# Reading a binder interface on a cupin-fold protein

## The target and its site

The target is a WbuC family metalloprotein with a cupin fold, from Oligoflexus; the sequence shown may be one domain of it. Cupins are compact barrels of beta strands, and many hold a metal ion.

Target sequence: MTEHNEDSSLAGRRVQTVDQTLLNQVSSQAQSSPRKRMNHNLHQLEDRVQRMLNALEPATYVRPHRHLDPPKFETFVILRGKTAVLIFSDEGRIENCIILSPNQTCIVDIPPGTWHSLVALEPGTVLIEAKDGPYIASTDKDFAAWAPRENSRDAAVWLEEVTHWILRHLSSQQGLPDENISARFHF

The site mixes several kinds of surface. Positive charge comes from the target's Arg35, Arg37, Arg63, Lys141 and Arg149, with Glu150 as a negative neighbour. Leu45, Tyr135, Ala137 and Phe143 offer less polar surface, and Asn39 and Asn41 offer hydrogen-bonding groups.

The binder is a 63-residue minibinder that meets this site mostly through its first helix, with some help from its third.

Starting binder sequence: GIDFEAYAENAAPFLDQYAVKLKEGKSSGFSQEAKEKLKRLPELSPEEKVELYELIQELLKKQ

Structure prediction before any mutation:
């Protein structure tokens, strides 16, 4: 008769690894979820550093937000796919658009108080996120008042138009702006 | 004041994870009340989602 450890994640802290099987699983869960996203936590909620996988899809709406009360540093590393990280002014104008992909710019480090969102540009996009903890749901994110609420019709429209803006922005190698969308979203 | 909509949006990633655990039969730490509410997750109000999140957090602390 040998001992069986049925729940090692609860019994103590162990070295954890992330392999392609886990990345495929979390992407599959995101693709089948109503929100088109899924997290996989490497941390416990009481930990002083949150570490989690974020699986995103092109249809995923990440409501523009910041971390100020309490302040949190937040680092994203892209593991698969492609995503735009949008940085906004207080009024909702896009101030920067940072494209993450594993073979190019692959890390973004976001200080507290910075309005941001993520828009996946490829199916099966997965990032790892590190953020100050502990996790407290009532105060984790400050959502931007100018950004539509999740699951609203306005959120779907906003996501479609921002994605279009991103793709046109990326194709504009000579700096000729496409101004059609910016007036609508304070770009 | 408590903004239940923002709180529920912040808790949504965890409620999604708990719903997956329920569908996969990996929910032995959840009470019957939590399981029943998770089955109706899209129908819950923001306040009900917050209450469900806090219920499950309390249940998980006892492990």
């Amino acid at each position: 008769m040998t001992e069986h450890n049925e729940d090692s994640s609860l019994a103590g802290r162990r070295v954890q690894t992330v392999d392609q099987t886990l990345l495929n699983q979390v992407s599959s869960q995101a693709q089948s979820s109503p929100r088109k996203r899924m997290n996989h936590n490497l941390h416990q909620l009481e930990d002083r550093v949150q570490r989690m996988l974020n699986a995103l899809e092109p249809a995923t709406y990440v409501r523009p937000h910041r971390h100020l009360d309490p302040p949190k540093f937040e680092t994203f590393v892209i593991l698969r796919g492609k995503t735009a990280v949008l940085i906004f002014s207080d009024e909702g104008r896009i101030e920067n658009c940072i494209i993450l992909s594993p073979n190019q710019t692959c890390i973004v480090d976001i200080p507290p108080g910075t309005w941001h969102s993520l828009v996946a540009l490829e199916p099966g996009t997965v990032l790892i996120e590190a953020k100050d903890g502990p996790y407290i749901a009532s105060t984790d994110k400050d959502f931007a008042a100018w950004a539509p609420r999740e699951n609203s019709r306005d959120a779907a429209v906003w996501l479609e138009e921002v994605t279009h803006w991103i793709l046109r922005h990326l194709s504009s190698q000579q700096g000729l702006p496409d101004e059609n969308i910016s007036a609508r979203f304070h770009f | 004041g408590i903004d239940f909509e923002a709180y529920a949006e912040n808790a949504a990633p965890f409620l999604d994870q708990y719903a997956v655990k329920l569908k996969e039969g990996k929910s032995s730490g959840f009470s019957q009340e939590a399981k029943e509410k998770l089955k109706r997750l899209p129908e819950l109000s923001p306040e009900e989602k917050v209450e469900l999140y806090e219920l499950i957090q309390e249940l998980l602390k006892k492990q």

Each variant below is built on the parent, the best design so far, and replaces it only if predicted to bind better. Every structure here is a model and every binding outcome a computational estimate based on the modelled interface; none has been measured, so whether any of these designs really binds is unknown.

## The loop around Ala137

Q: Characterise the predicted binding outcome of histidine in place of Tyr7 together with tyrosine in place of Asn10. In the parent, Tyr7 rests against the target's Ala137 and Ser138. Asn10 touches Ala137, Asp140, Lys141 and Phe143, and hydrogen-bonds to Tyr135 through its own backbone and to the backbone of Ala137 and Lys141 through its side chain.

A: Impaired binding is predicted, and the parent stays. The model gives no dependable placement for the variant, so its new contacts can't be read. One likely factor is that tyrosine lacks the amide group asparagine uses here, though the two replacements are not separated.

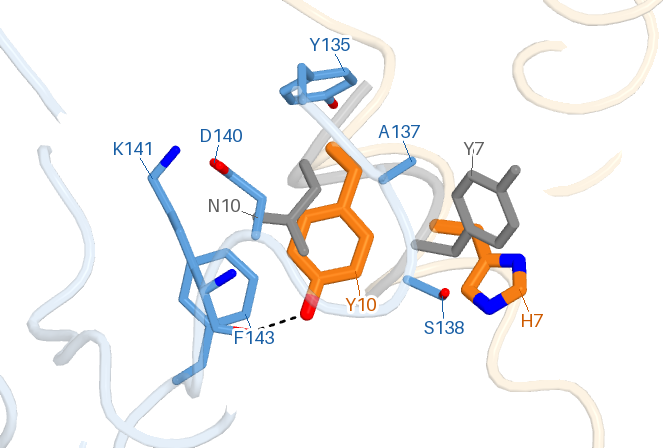
Close-up of tyrosine in place of Asn10 and histidine in place of Tyr7, with old side chains gray, new ones orange, and the target's Tyr135, Ala137, Ser138, Asp140, Lys141 and Phe143 blue. Throughout, dashed lines are the polar contacts of just the one model drawn; the text goes by what most predictions agree on, which may be fewer bonds.

Q: What is the expected affinity change for the variant with tyrosine in place of Asp3 and phenylalanine in place of Tyr53? Asp3 has no steady contact with the target, while Tyr53, on the third helix, touches Ala137.

A: A decrease is expected, and the parent stays. The variant's pose is too uncertain to show what either new side chain does, and the old contacts alone don't explain the drop.

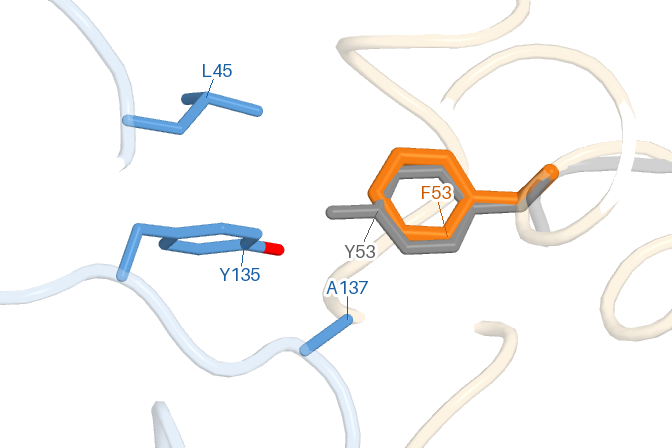
Close-up of phenylalanine in place of Tyr53, laid onto the earlier design's pose, with the target's Leu45, Tyr135 and Ala137.

## The charged patch

Q: Claim: the variant with tyrosine in place of Glu9, leucine in place of Asp16 and serine in place of Val20 is predicted to bind about as well as the parent. True or false? Glu9 forms a salt bridge with the target's Arg63 and touches Phe143 and Glu150, whose like charge sits close by. Asp16 forms a salt bridge with Arg35 and touches Met38, as does Val20.

A: False; the variant is predicted to bind worse, and the parent stays. No trustworthy pose emerges. The likely cost is charge: two acids that face arginines are gone at once.

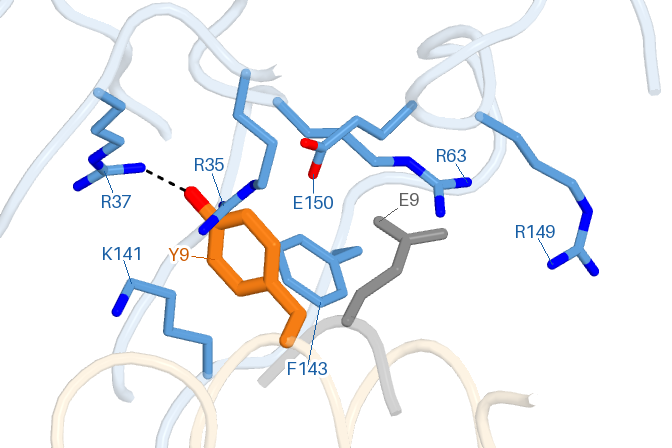
Close-up of tyrosine in place of Glu9, with the target's Arg35, Arg37, Arg63, Lys141, Phe143, Arg149 and Glu150.

Q: What happens to predicted binding if we go with proline in place of Glu9 and aspartate in place of Gln57? Glu9 has the contacts just described, and Gln57 only grazes the target's Leu45.

A: It gets weaker, by prediction, and the parent stays. The variant's placement is unreliable. Proline carries no charge to offer Arg63 and tends to disrupt a helix, which probably contributes, but aspartate at 57 can't be ruled out.

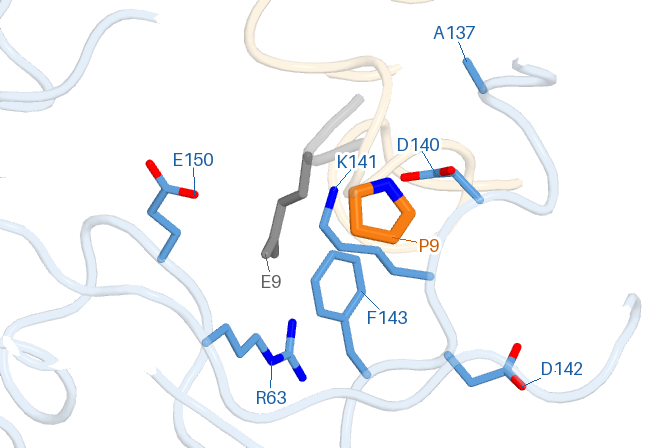
Close-up of proline in place of Glu9, laid onto the earlier design's pose, with the target's Arg63, Ala137, Asp140, Lys141, Asp142, Phe143 and Glu150.

## Leu45, Tyr135 and the Arg35 stretch

Q: In a hypothetical where the parent acquires glutamine in place of Phe14 and phenylalanine in place of Tyr53, which direction would predicted binding move? Phe14 lies against the target's Leu45 and Tyr135, and Tyr53 against Ala137.

A: Downward, most likely, so the parent stays. The model can't place this variant with confidence. Swapping an aromatic ring for a polar side chain beside Leu45 may cost nonpolar contact, but that is only one of the two replacements.

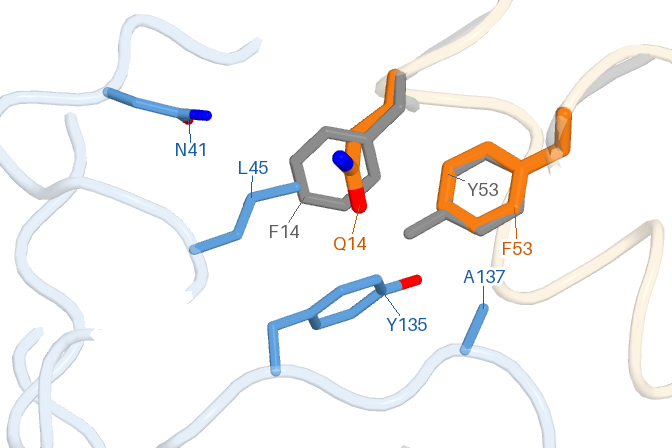
Close-up of glutamine in place of Phe14 and phenylalanine in place of Tyr53, laid onto the earlier design's pose, with the target's Asn41, Leu45, Tyr135 and Ala137.

Q: Characterise the predicted binding outcome of tryptophan in place of Pro13 with methionine in place of Asp16. Pro13 makes only slight contact with the target's Arg35 and Asn39; Asp16 pairs with Arg35 and touches Met38.

A: Impaired binding is predicted, and the parent stays. With no settled pose, the new contacts are unknown. Methionine can't replace the negative charge that faced Arg35, a plausible part of the loss.

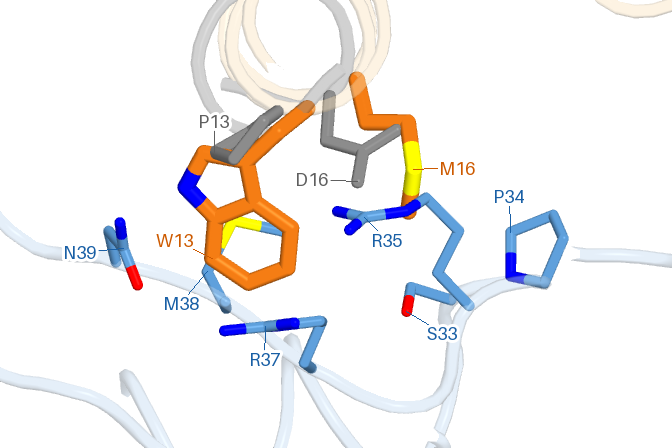
Close-up of tryptophan in place of Pro13 and methionine in place of Asp16, laid onto the earlier design's pose, with the target's Ser33, Pro34, Arg35, Arg37, Met38 and Asn39.

Q: What is the expected affinity change for the variant with isoleucine in place of both Tyr7 and Pro13, and lysine in place of Tyr53? Tyr7 touches the target's Ala137 and Ser138, Pro13 grazes Arg35 and Asn39, and Tyr53 touches Ala137.

A: A decrease is expected, and the parent stays. The variant has no clear pose. Two aromatic side chains leave the Ala137 area together, which may matter, but three replacements are tangled here.

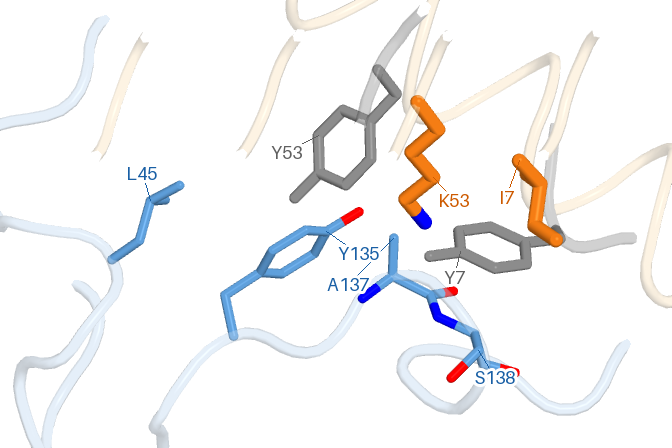
Close-up of isoleucine in place of Tyr7 and lysine in place of Tyr53, laid onto the earlier design's pose, with the target's Leu45, Tyr135, Ala137 and Ser138.

## Phe143, Arg35 and Leu45

Q: Claim: the variant with valine in place of Ala6 and methionine in place of Ala12 is predicted to bind about as well as the parent. True or false? Ala6 touches the target's Phe143, and Ala12 touches Arg35.

A: True, about equally by prediction, and the parent stays. Val6 still meets Phe143 and Met12 still meets Arg35. Both are larger nonpolar side chains that keep the old partners, which probably explains the flat result.

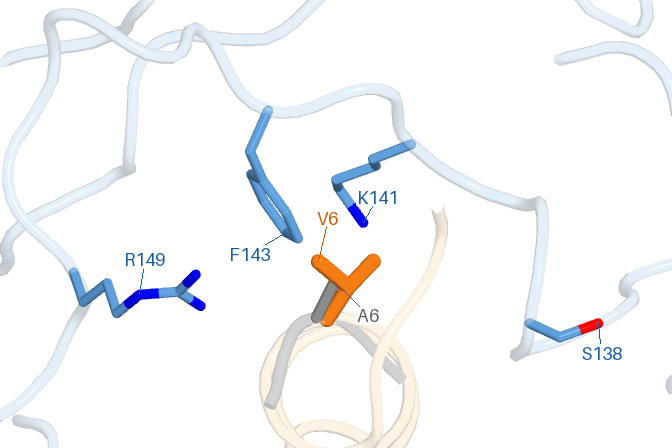
Close-up of valine in place of Ala6, with the target's Ser138, Lys141, Phe143 and Arg149.

Q: What happens to predicted binding if we go with leucine in place of Phe14 and isoleucine in place of Gln57? Phe14 lies against the target's Leu45 and Tyr135; Gln57 just reaches Leu45.

A: Nothing much; it is predicted to be roughly unchanged, and the parent stays. The binder shifts its pose, yet Leu14 keeps both partners and Ile57 keeps its slight contact. Leucine is also nonpolar, so it likely suits the same neighbours.

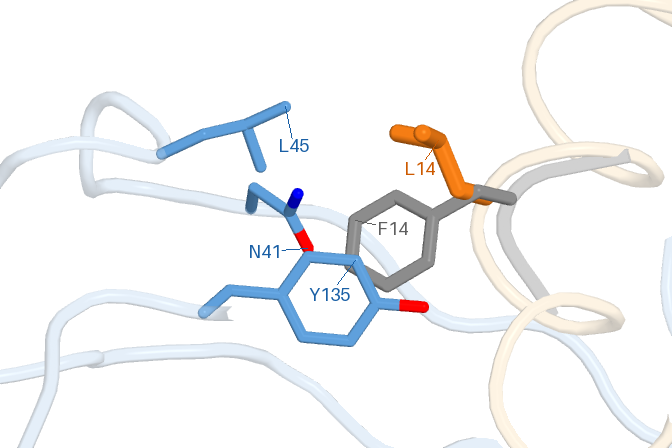
Close-up of leucine in place of Phe14, with the target's Asn41, Leu45 and Tyr135.

## The first helix beside Ala137 and Asn41

Q: In a hypothetical where the parent acquires isoleucine in place of Ala11 and glutamine in place of Phe14, which direction would predicted binding move? Ala11 grazes the target's Tyr135 and Ala137, while Phe14 lies against Leu45 and Tyr135.

A: Upward, most likely, and by a large margin; this variant becomes the parent. Ile11 now rests against Ala137, and Gln14 hydrogen-bonds to Asn41 while still touching Tyr135. Asn10 loses its contact with Ala137, and Gln17 its hydrogen bond to the backbone of Asn39. The gain may reflect better-matched polarity at both positions, but it belongs to the pair.

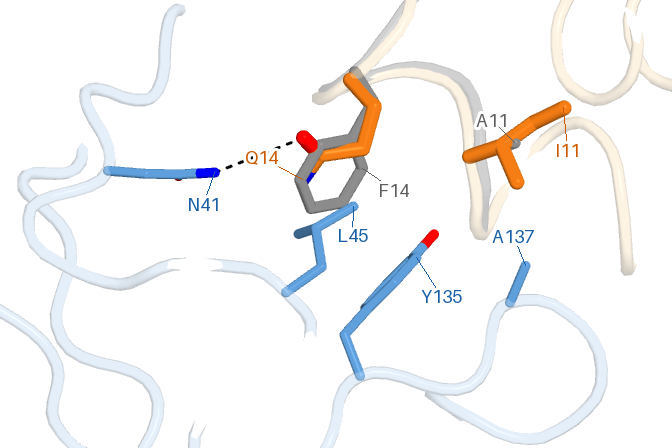
Close-up of glutamine in place of Phe14 and isoleucine in place of Ala11, with the target's Asn41, Leu45, Tyr135 and Ala137.

Q: Characterise the predicted binding outcome of alanine in place of Ile11 with proline in place of Ala12. Ile11 touches the target's Ala137, and Ala12 touches Arg35.

A: Severely impaired binding is predicted, and the parent stays. The pose can't be trusted. Proline fits poorly within a helix, a likely reason, though the loss of isoleucine comes with it.

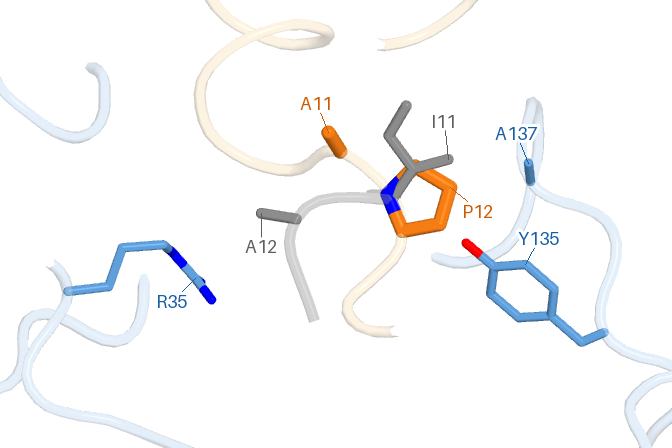
Close-up of alanine in place of Ile11 and proline in place of Ala12, laid onto the earlier design's pose, with the target's Arg35, Tyr135 and Ala137.

Q: What is the expected affinity change for the variant with asparagine in place of Glu5, asparagine in place of Gln14 and glutamate in place of Asp16? Glu5 forms a salt bridge with the target's Arg149, Gln14 hydrogen-bonds to Asn41 and touches Tyr135, and Asp16 pairs with Arg35 and touches Met38.

A: A large decrease is expected, and the parent stays. No reliable pose shows the new contacts. Asn5 has no charge for Arg149, which may contribute; the shares of the other two are unknown.

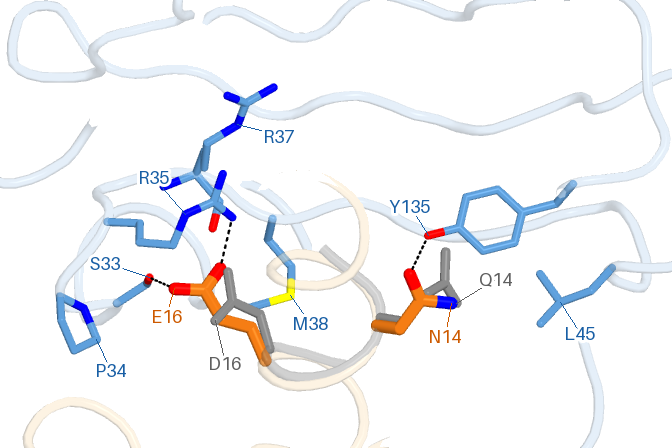
Close-up of glutamate in place of Asp16 and asparagine in place of Gln14, with the target's Ser33, Pro34, Arg35, Arg37, Met38, Leu45 and Tyr135.

Q: Claim: the variant with threonine in place of Ile11 and lysine in place of Ala12 is predicted to bind about as well as the parent. True or false? Again, Ile11 touches the target's Ala137 and Ala12 touches Arg35.

A: False; the variant is predicted to bind far worse, and the parent stays. Thr11 only grazes Tyr135 and Ala137. Lys12 gains a salt bridge with Glu150 but sits near the like charge of Arg35. Contacts also vanish between Glu9 and Glu150, Gln14 and Tyr135, and Pro42 and Pro34. Repulsion from Arg35 is a likely contributor.

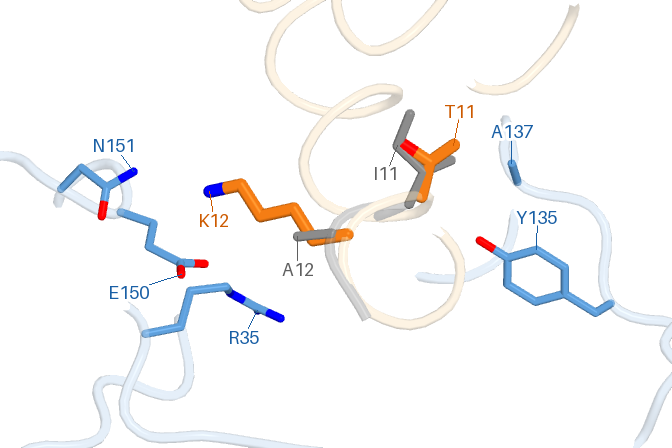
Close-up of lysine in place of Ala12 and threonine in place of Ile11, with the target's Arg35, Tyr135, Ala137, Glu150 and Asn151.

Q: What happens to predicted binding if we go with alanine in place of Ile11 and glutamine in place of Ala12? The old contacts are the same: Ile11 with the target's Ala137, Ala12 with Arg35.

A: It is predicted to stay about the same, so the parent stays too. Ala11 makes only slight contact with Tyr135 and Ala137, while Gln12 still touches Arg35. Asn10 regains Ala137 and Tyr53 gains Tyr135, but Gln14 loses Tyr135 and Pro42 loses Pro34. Since alanine at 11 is tolerated here, proline at 12 looks like the main problem in the earlier pairing.

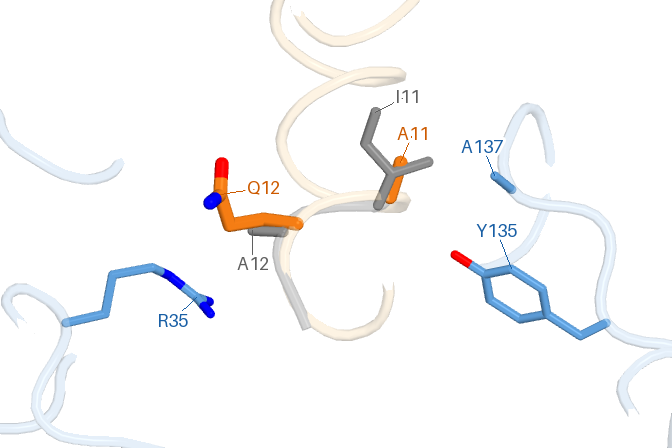
Close-up of alanine in place of Ile11 and glutamine in place of Ala12, with the target's Arg35, Tyr135 and Ala137.

## Arg149 and the Arg35 to Asn39 stretch

Q: In a hypothetical where the parent acquires aspartate in place of Glu5 and histidine in place of Pro13, which direction would predicted binding move? Glu5 pairs with the target's Arg149, and Pro13 grazes Arg35 and Asn39.

A: Downward, most likely, and far; the parent stays. The variant has no dependable pose. Aspartate keeps the charge but is shorter, so it may reach Arg149 less well. Histidine's share is unresolved.

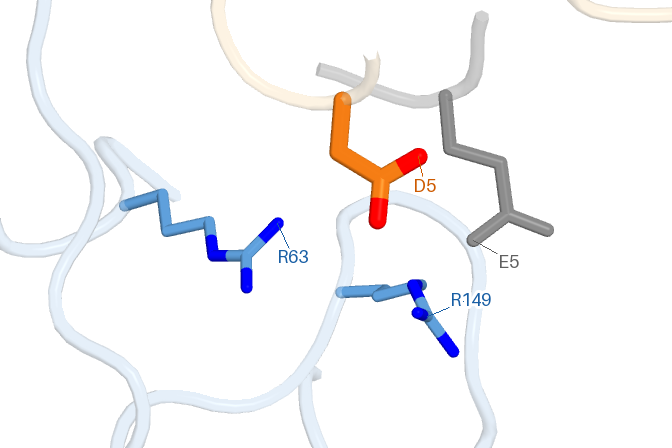
Close-up of aspartate in place of Glu5, laid onto the earlier design's pose, with the target's Arg63 and Arg149.

Q: Characterise the predicted binding outcome of aspartate in place of Pro13 with glutamate in place of Pro42. Pro13 has its slight contact with the target's Arg35 and Asn39, and Pro42, on the second helix, touches Pro34.

A: Improved binding is predicted, and this variant becomes the parent. Asp13 forms salt bridges with Arg35 and Arg37 and hydrogen-bonds to Asn39. Glu42 still touches Pro34, and Gln17 gains a hydrogen bond to the backbone of Asn41. A negative charge between two arginines is the likeliest reason, though the replacements are not tested apart.

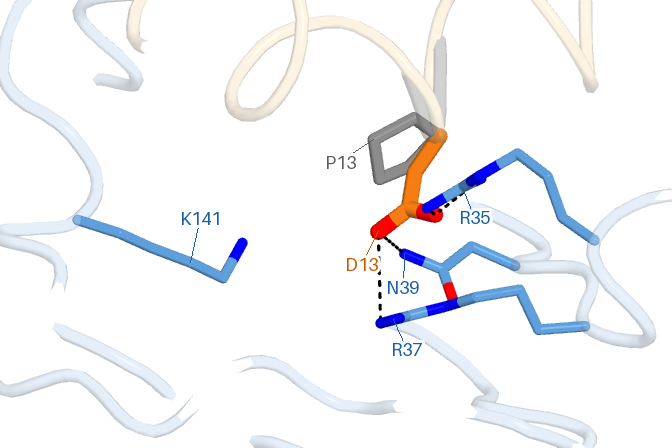
Close-up of aspartate in place of Pro13, with the target's Arg35, Arg37, Asn39 and Lys141.

## The third helix and the Arg37 to Asn41 strand

Q: What is the expected affinity change for the variant with methionine in place of Glu24, phenylalanine in place of Tyr53 and aspartate in place of Leu59? Glu24 hydrogen-bonds to the target's Gln29, Tyr53 touches Ala137, and Leu59 has no steady contact.

A: An increase is expected, and this variant becomes the parent. Phe53 touches Leu45, Tyr135 and Ala137, and Asp13 adds a salt bridge with Lys141. Met24 only grazes Gln25 and Gln29, and Asp59 still touches nothing steadily. Phenylalanine's less polar ring may suit its neighbours, but the same replacement appears in two weaker variants above, so its own effect is unsettled.

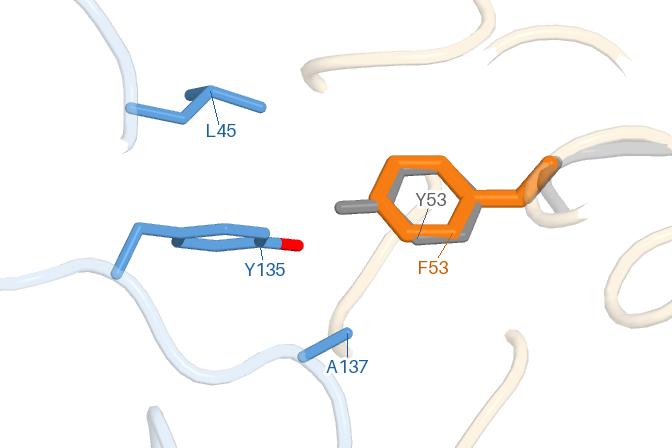
Close-up of phenylalanine in place of Tyr53, with the target's Leu45, Tyr135 and Ala137.

Q: Claim: the variant with leucine in place of Asp13 and glutamate in place of Gln17 is predicted to bind about as well as the parent. True or false? Asp13 forms salt bridges with the target's Arg35, Arg37 and Lys141 and hydrogen-bonds to Asn39. Gln17 touches Asn39 and hydrogen-bonds to both the backbone and side chain of Asn41.

A: False; the variant is predicted to bind far worse, and the parent stays. Leu13 still touches Arg35, Arg37 and Asn39, but every salt bridge there is gone. Glu17 keeps both hydrogen bonds to Asn41, and Glu9 gains one to the backbone of Glu150. The lost charge at 13 is the likeliest cause.

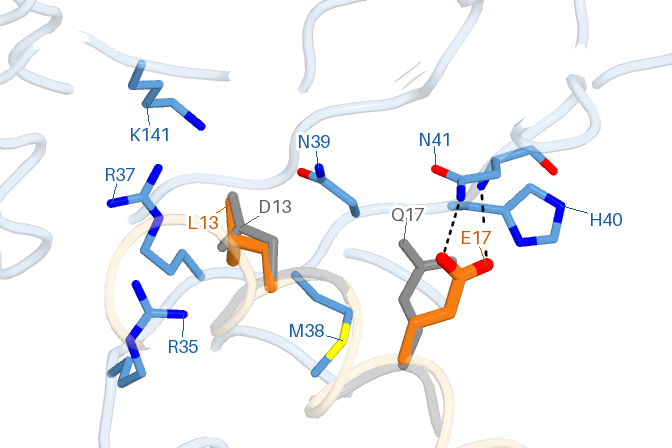
Close-up of leucine in place of Asp13 and glutamate in place of Gln17, with the target's Arg35, Arg37, Met38, Asn39, His40, Asn41 and Lys141.

## What this target wants from a binder

The best design overall is the last parent, which carries Ile11, Asp13, Gln14, Met24, Glu42, Phe53 and Asp59. It is predicted to bind far better than the starting design.

Final binder sequence: GIDFEAYAENIADQLDQYAVKLKMGKSSGFSQEAKEKLKRLEELSPEEKVELFELIQEDLKKQ

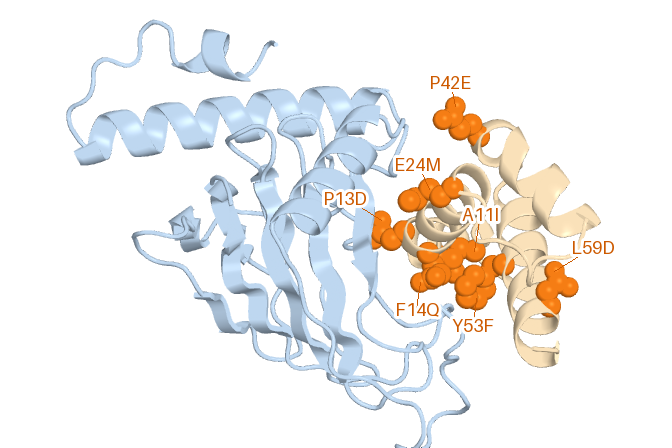
The whole final complex, with the target pale blue, the binder pale orange, and the side chains that differ from the start as orange spheres.

The predictions favor acids facing the target's positive patch: Glu5 toward Arg149, Glu9 toward Arg63 and Arg149, Asp13 toward Arg35, Arg37 and Lys141, and Asp16 toward Arg35. Every variant that replaces Glu5, Glu9 or Asp16 is predicted to do worse, although always alongside other replacements. At 13, aspartate sits in a better variant, while tryptophan, isoleucine, histidine and leucine all sit in worse ones.

Near Ala137, Tyr135 and Leu45, the modelled contacts favor Tyr7 and a nonpolar or aromatic side chain at 53. Isoleucine at 11 makes good contact, but alanine can stand in for it when glutamine is at 12. Asn10 and Gln17 supply hydrogen bonds worth keeping. Position 14 depends on context: leucine matches phenylalanine, and glutamine appears in both a weaker variant and a much stronger one.

Position 12, beside Arg35, accepts methionine or glutamine at no predicted cost. Proline there is best avoided, and lysine looks risky so close to an arginine.